Target, the bacterial large ribosomal subunit protein uL24: MGDKIHIKRDDLVLVLSGRDKGKTGIVLKVYPKKKRAVVQGVNFIKKHMRPRSATEQGGIIEMEGTIHVSNLKLICPKCNRPTRISRRKLETGFSVRVCKKCGEVVERS

Starting binder, an antibody Fv: VH: QVQLVQSGAEVKKPGASVKVSCKAFGYTFTEELIHWVRQAPGQGLEWVGWIAGSSGKTNYAQKFQGRVTMTRDTSISTAYMELSRLRSDDTAVYYCARPYLKPEGSSIWGQGTMVTVSS VL: DIQMTQSPSSVSASVGDRVTIACRASESIDTVLNWYQQRPGKAPQLLIYAASLLASGVPSRFSGSGSGTDFTLTINSLQPEDFATYYCQQNLDLPFTFGGGTKLEIK

A model of the two together, with the target as the first chain:
């Protein structure tokens, strides 16, 4: 249905374009169908919060919005370099991500 | 406890070779890279290369290409760096390291091995 | 090779001072830069990664900033244990290269 995405929750990523270009952050959440992710410290948006009670003030808070995964590059947890990935199928049938720069599997067992 | 323990100091004459060992404890050796970094007395740090624990794949700084050989023995979780045709400017402390671990960022360094090359 | 230039090569400061160390890359490395601290007689230890993210266990008085070619390490409220040499290191491209180091001496 959707294409595989190169980014997973808890990855360290580099932002490649846009107003947050050059920022790095941890992936907090991935929306696979939309091909978007929430990255710590990236794409702050303003959100209106409604009062929860008669005495509580509403307001505007900032929180991370989403960013399209095409704007994100994995920082390899093994060699610490920004990298594209390839995929390799294990004998178990599972597919793992492989760093194109150091050749190591980037998943933790 | 994760740690890297290196072989002892070496004194060599120019033209000889040296092989430094680096034994890993407390983690799965075959899942990680080992880097080698050297530091001449009173000088800065210089990256020599790395070796992958599982595949044995290496990458060397161009300056050492042809003189350095990195190997490993997965059965004893040990990496090796051999430097040949030694010259006096190879005198340095040689570290093995995992200089960056995980997204959270930590590092594990061996204690260093002093290699002295003197005539 | 990507060359890394640090300044100053040494600095003397007092406990409580704010110290700033500069590092410049010969070409853009985005934020793909680490800082290491090396205390006398010890191996280096990771201090900051990705230009601005503190390594595990590093006190909040340390901070890093910069992107592209110009980077800084800042120590707020200098402590006696901060007497060390500091190195920047790019890890965008091989060979990984270090700055020449900045020796921080406590007056």

The site centred on a target loop running from K78 to P82, flanked by C102, E104 and S109 on the heavy-chain side and by the strand residues L12, L14, G22 and T24 on the light-chain side. Every structure and outcome here is a computed prediction, untested by experiment.

Binder residues carry H: for the heavy chain or L: for the light chain, and target residues have no prefix. Numbering is sequential along each chain and follows no antibody scheme.

## Variant 1: H:E32Y

In the prediction, H:E32Y seemed to help binding greatly, and it became the current lead. The glutamate in CDR-H1 had rested against K78, whereas the tyrosine only grazed E104 and R108.

More happened in CDR-H3: H:L101 gained a backbone-to-backbone hydrogen bond with P77, H:Y100 moved from N80 to K78, and H:P99 met N80. The light chain lost the H-bond from L:N34 to N80 and the contact of L:A50 with T24. The benefit may therefore have come from reseating CDR-H3.

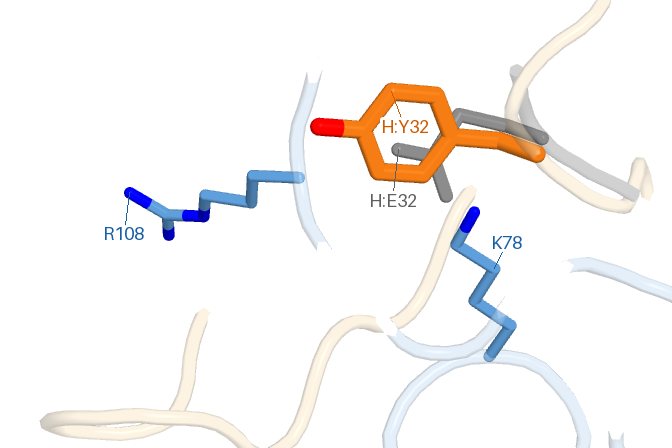
H:E32Y beside K78 and R108, with the old side chain in gray, the new one in orange and target residues in blue. The close-ups each come from a single predicted structure, whose polar contacts are dashed; the description keeps to bonds found in a majority of the models.

## Variant 2: H:K57N

Relative to the current lead, H:K57N was predicted to strongly disfavor complex formation. The CDR-H2 lysine had hydrogen-bonded to the backbone of K101, and with asparagine the binder could not be placed reliably. The shorter, neutral side chain may have lacked the necessary reach.

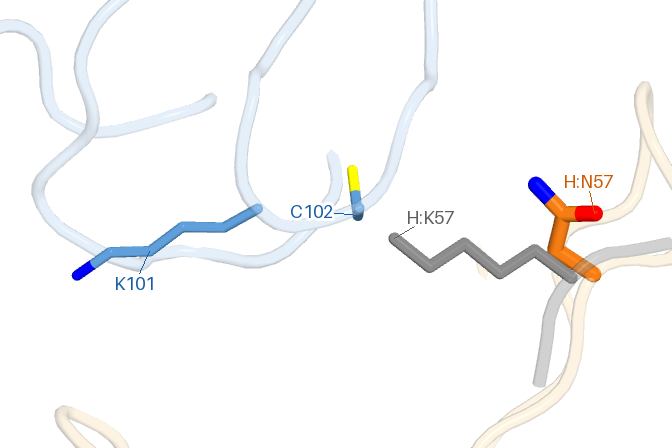
H:K57N with target residues K101 and C102.

## Variant 3: H:Y100H

As I read the prediction, H:Y100H was a large loss for binding. This CDR-H3 tyrosine had lain against P77, K78 and R108. Histidine only brushed P77, and L:L53 lost its contact with I26. The smaller, more polar ring probably could not cover the same surface.

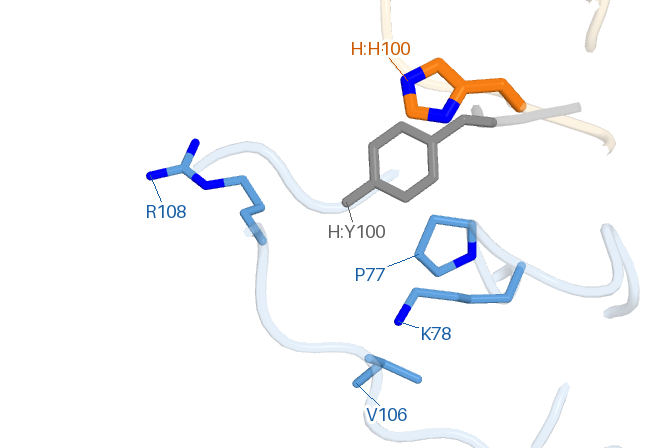
H:Y100H among P77, K78, V106 and R108.

## Variant 4: H:W50I

The sequence containing H:W50I was predicted to bind far more loosely. The CDR-H2 tryptophan had sat against C102, and the variant yielded no dependable complex. Isoleucine is also hydrophobic, which suggests that the size and flat face of the ring mattered.

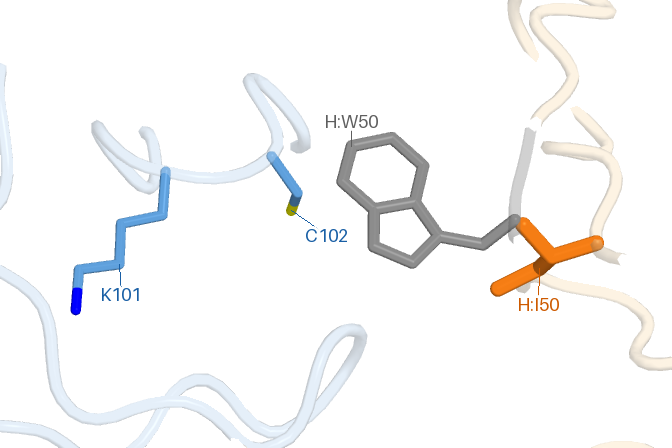
H:W50I near K101 and C102.

## Variant 5: H:Y100R

H:Y100R seemed to hurt modelled binding badly. The tyrosine's contacts with P77, K78 and R108 gave way to an uncertain placement. Arginine would bring a positive charge near two basic target residues, though the histidine result suggests that losing the tyrosine was costly in itself.

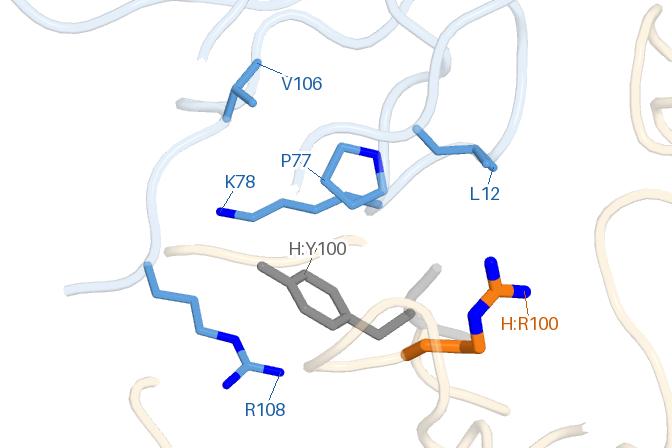
H:Y100R laid onto the earlier design's pose, near P77, K78 and R108.

## Variant 6: L:D30V

Compared with the current lead, L:D30V made predicted complex formation much less favorable. The CDR-L1 aspartate had touched L14 and G22. Valine might look a natural partner for a leucine, yet no trustworthy pose emerged. The contacts did not explain why.

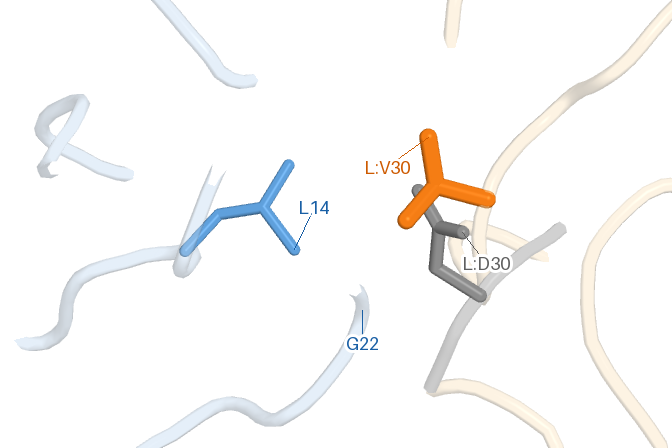
L:D30V beside L14 and G22.

## Variant 7: H:L101H

To my eye, H:L101H was a major setback for predicted binding. The CDR-H3 leucine had leaned on N80 while its backbone hydrogen-bonded to that of P77. With histidine, the binder had no convincing position. Histidine has the same backbone groups, so the leucine side chain may have been what held them in place.

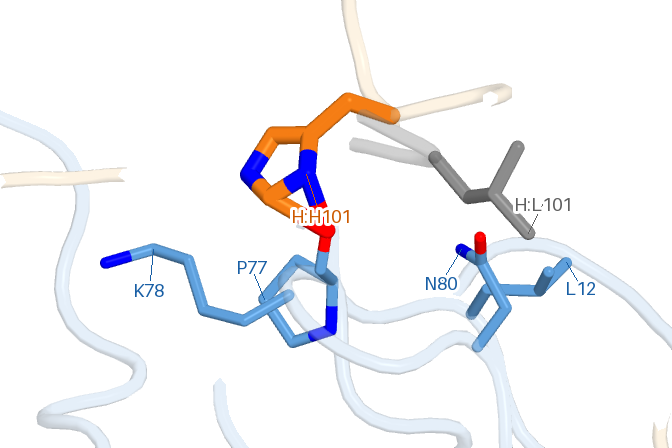
H:L101H with L12, P77, K78 and N80.

## Variant 8: H:A52S, H:L101M and H:K102Y

The sequence carrying H:A52S, H:L101M and H:K102Y was computed to bind much more weakly. In CDR-H2, serine turned a packing contact with E104 into a hydrogen bond. In CDR-H3, H:K102 had formed a salt bridge with D11, though it sat near the like-charged R97. Tyrosine instead bonded to the backbones of D10 and L12 and lay against both residues, I26 and P77. L:A50 also regained T24.

However, H:M101 lost the backbone bond to P77 and the contact with N80, while H:P99 left N80 and H:Y100 left K78. Losing hold of the central loop may have outweighed the new contacts, but no replacement could be blamed alone.

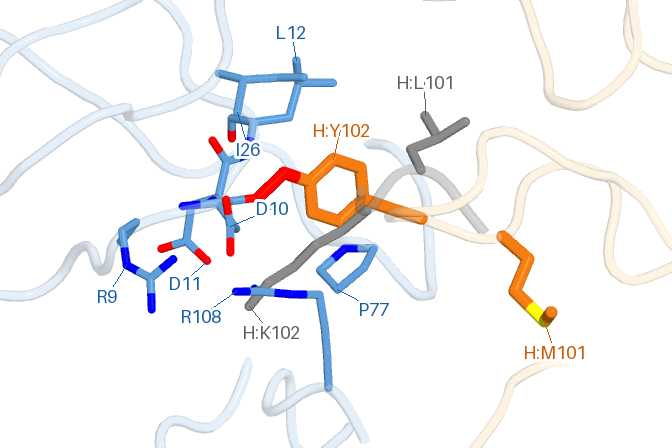
H:K102Y and H:L101M near D10, D11, L12, I26 and P77.

## Variant 9: L:T31G

L:T31G seemed to help predicted binding, and it joined H:E32Y in the current lead. The CDR-L1 threonine had hydrogen-bonded to G22 and T24, partly through its side chain. Glycine kept the backbone-to-backbone bond with G22 and used its own backbone to bond with T24. Having no side chain may have let the loop fit more comfortably against the strand.

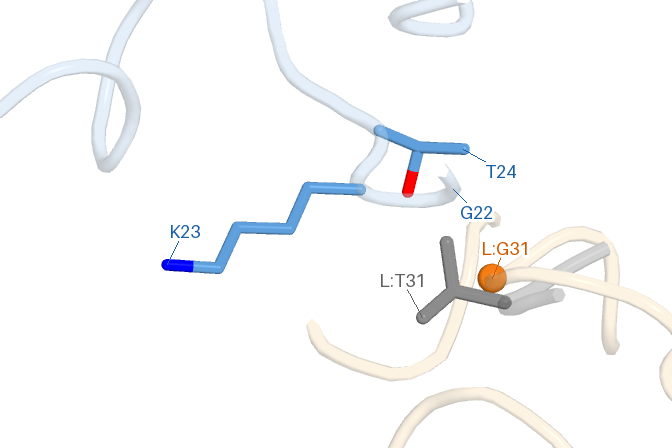
L:T31G alongside G22, K23 and T24.

## Variant 10: L:V32I

Relative to the current lead, L:V32I left predicted complex formation about the same, so valine stayed. Isoleucine kept this CDR-L1 position's contact with P82 and reached I75 too, while L:S67 gained a hydrogen bond to the G22 backbone. There was apparently room for an extra carbon, but no clear reward.

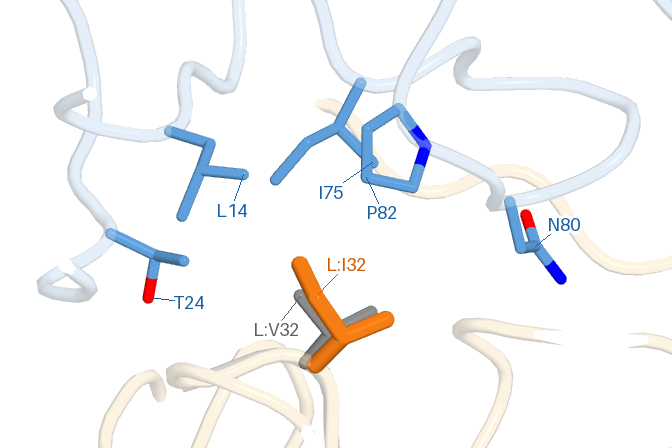
L:V32I near I75, N80 and P82.

## Variant 11: H:K57N, H:L101Y and L:G31S

I read H:K57N, H:L101Y and L:G31S together as a loss for predicted binding. H:N57 dropped the bond to K101 and found no lasting partner. H:Y101 merely skimmed P77, without leucine's backbone bond or N80 contact, and H:P103 left I26. L:S31 still bonded to G22 but only rested against T24.

The first two positions had already looked sensitive, though the blame could not be divided. The drop was milder than for H:K57N alone in an earlier lead, a difference the contacts left unexplained.

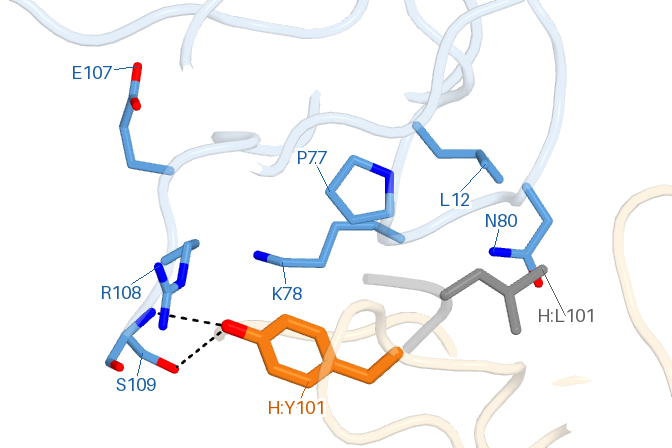
H:L101Y with P77, K78, N80 and R108.

## Variant 12: H:A52W

The sequence containing H:A52W was expected to bind far less tightly. Alanine had fitted against E104, whereas tryptophan left the binding arrangement unresolved. This spot in CDR-H2 probably had too little space for so large a ring.

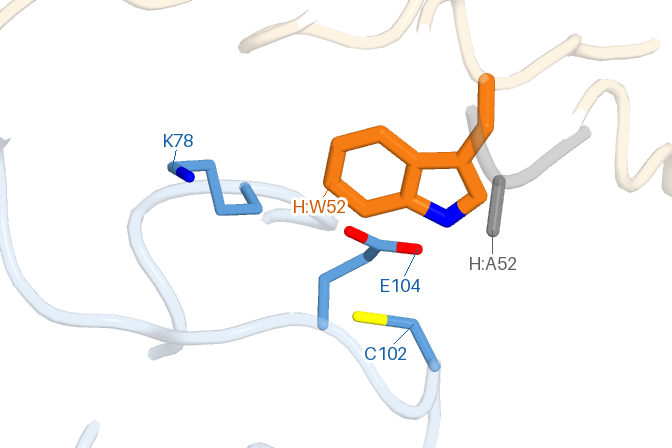
H:A52W near K78, C102 and E104.

## Variant 13: H:L33P, L:L53I and L:F96R

Together, H:L33P, L:L53I and L:F96R seemed to hurt predicted binding severely. H:L33 had nestled among K78, C79, C102 and E104, L:L53 had touched I26, and L:F96 had lain against R81. The variant gave no reliable pose.

Proline could have distorted CDR-H1, and arginine could have repelled R81. With the replacements made together, both ideas remained conjecture.

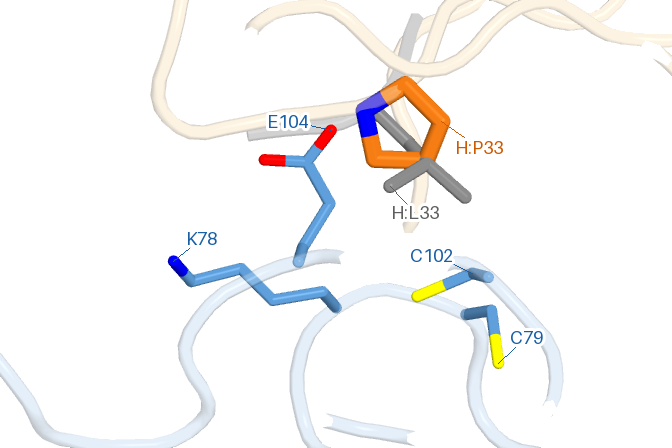
H:L33P among K78, C79, C102 and E104.

## Variant 14: H:A52S, L:N91T and L:F96Q

Against the current lead, H:A52S, L:N91T and L:F96Q were predicted to favor complex formation, and all three were carried forward. H:S52 hydrogen-bonded to E104, where alanine had only packed. In CDR-L3, L:T91 preserved asparagine's contact with N80 and the bond to its backbone, while L:Q96 gave up phenylalanine's contact with R81 and just grazed C79. Elsewhere, L:S67 gained a bond to the G22 backbone and H:K57 lost its bond to K101.

A small hydroxyl suits a neighboring carboxylate, but the same serine bond appeared in variant 8, which fared badly. The credit belonged to the combination.

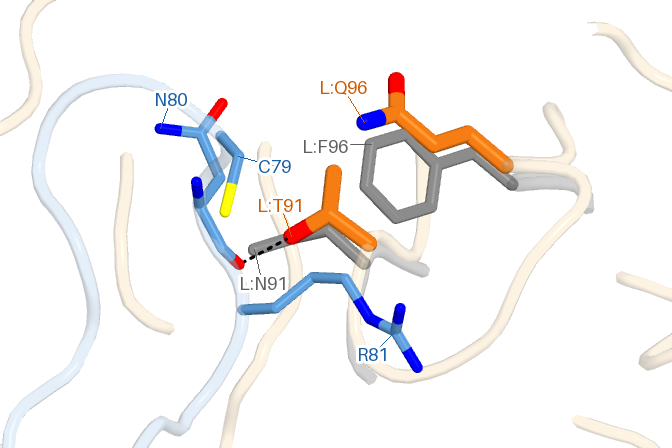
L:N91T and L:F96Q beside C79, N80 and R81.

## Variant 15: L:D30G, L:G31S and L:V32I

The way I saw it, combining L:D30G, L:G31S and L:V32I was a loss for modelled binding. L:G30 lost L14 and scarcely met G22. L:S31 bonded to the G22 backbone through its side chain, but glycine's backbone bonds to G22 and T24 were gone. L:I32 again added I75.

The bond from L:S67 to G22 and the salt bridge from L:D93 to R81 also vanished. Since L:V32I alone had been neutral in an earlier lead, the other two replacements were the likelier causes.

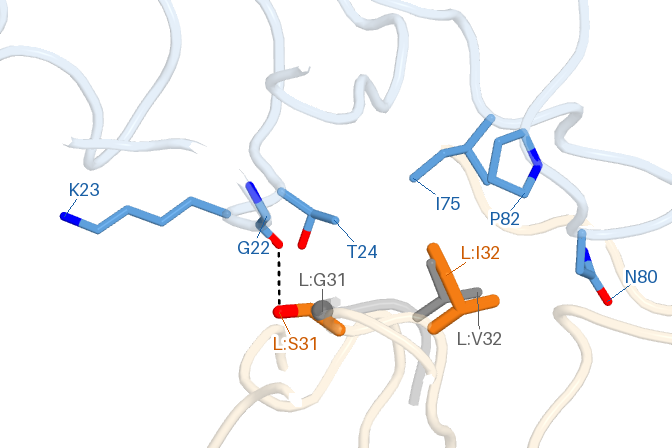
L:V32I and L:G31S with G22, T24, I75 and P82.

## Variant 16: H:E31D

The sequence containing H:E31D was predicted to bind about as tightly as the current lead, which kept its glutamate. Both CDR-H1 residues bonded to K78 through their backbone, and both touched and hydrogen-bonded to S109. The length of the acidic side chain apparently mattered little.

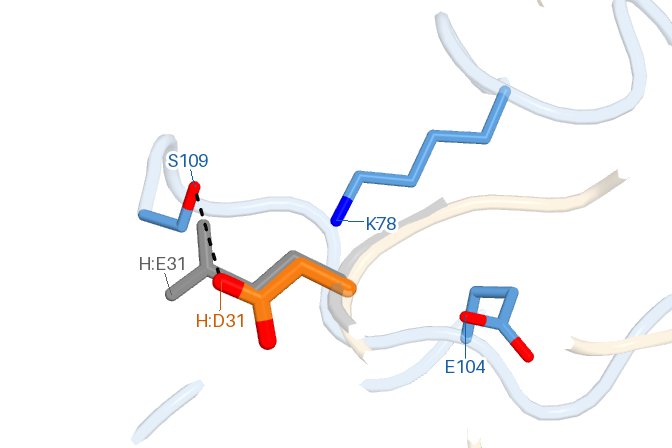
H:E31D near K78, E104 and S109.

## Variant 17: L:L92W

L:L92W seemed not to matter for predicted binding and was not kept. The CDR-L3 leucine had touched P82 and made a backbone hydrogen bond to R81. Tryptophan retained P82 and reached L14 but lost that bond, so the changes may have cancelled out.

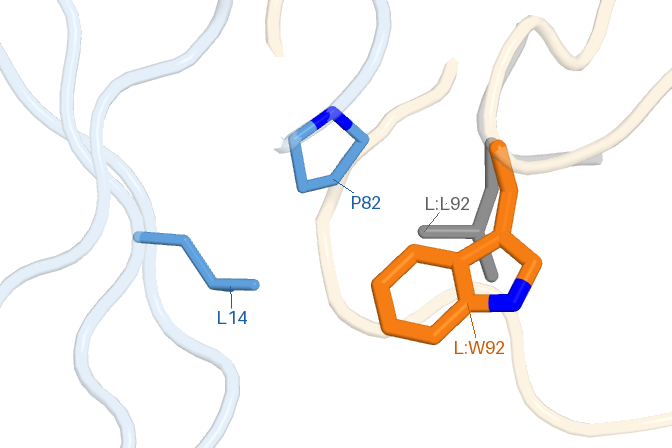
L:L92W beside L14 and P82.

## The best design and what the target favors

The best design was variant 14, which carried H:E32Y, H:A52S, L:T31G, L:N91T and L:F96Q. It was predicted to bind far better than the start, with a confidently modelled interface.

Its sequence: VH: QVQLVQSGAEVKKPGASVKVSCKAFGYTFTEYLIHWVRQAPGQGLEWVGWISGSSGKTNYAQKFQGRVTMTRDTSISTAYMELSRLRSDDTAVYYCARPYLKPEGSSIWGQGTMVTVSS VL: DIQMTQSPSSVSASVGDRVTIACRASESIDGVLNWYQQRPGKAPQLLIYAASLLASGVPSRFSGSGSGTDFTLTINSLQPEDFATYYCQQTLDLPQTFGGGTKLEIK

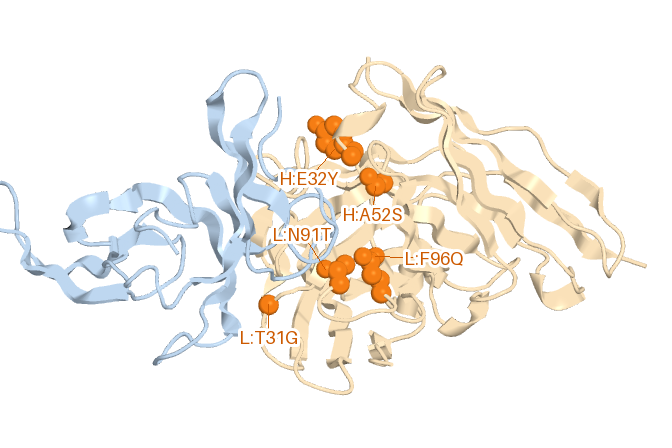
The whole final complex, with the target in pale blue, the binder in pale orange and side chains that differ from the start as orange spheres.

The predictions favor a binder that holds the target's P77 to P82 loop with both chains. On the heavy side, that means tyrosine at H:100 and leucine at H:101, with its backbone bonded to P77. Tyrosine at H:32 gave the largest gain, and in the best design it lay against K78 and hydrogen-bonded to R108. On the light side, the favored arrangement has a small polar residue at L:91 for N80, an acid at L:93 for R81, and valine or isoleucine at L:32 for P82.

Around C102 and E104, the models prefer tryptophan at H:50 and a small residue at H:52, with leucine retained at H:33 and lysine at H:57. Along the G22 to T24 strand, they prefer aspartate at L:30 and glycine at L:31. H:31 tolerates either acid, and L:92 accepts leucine or tryptophan.

The predictions argue against bulk at H:52, histidine or arginine at H:100, and replacements that disturb the backbone bonds to P77 or G22. Extra packing at the edges of the site was not enough by itself to improve predicted binding.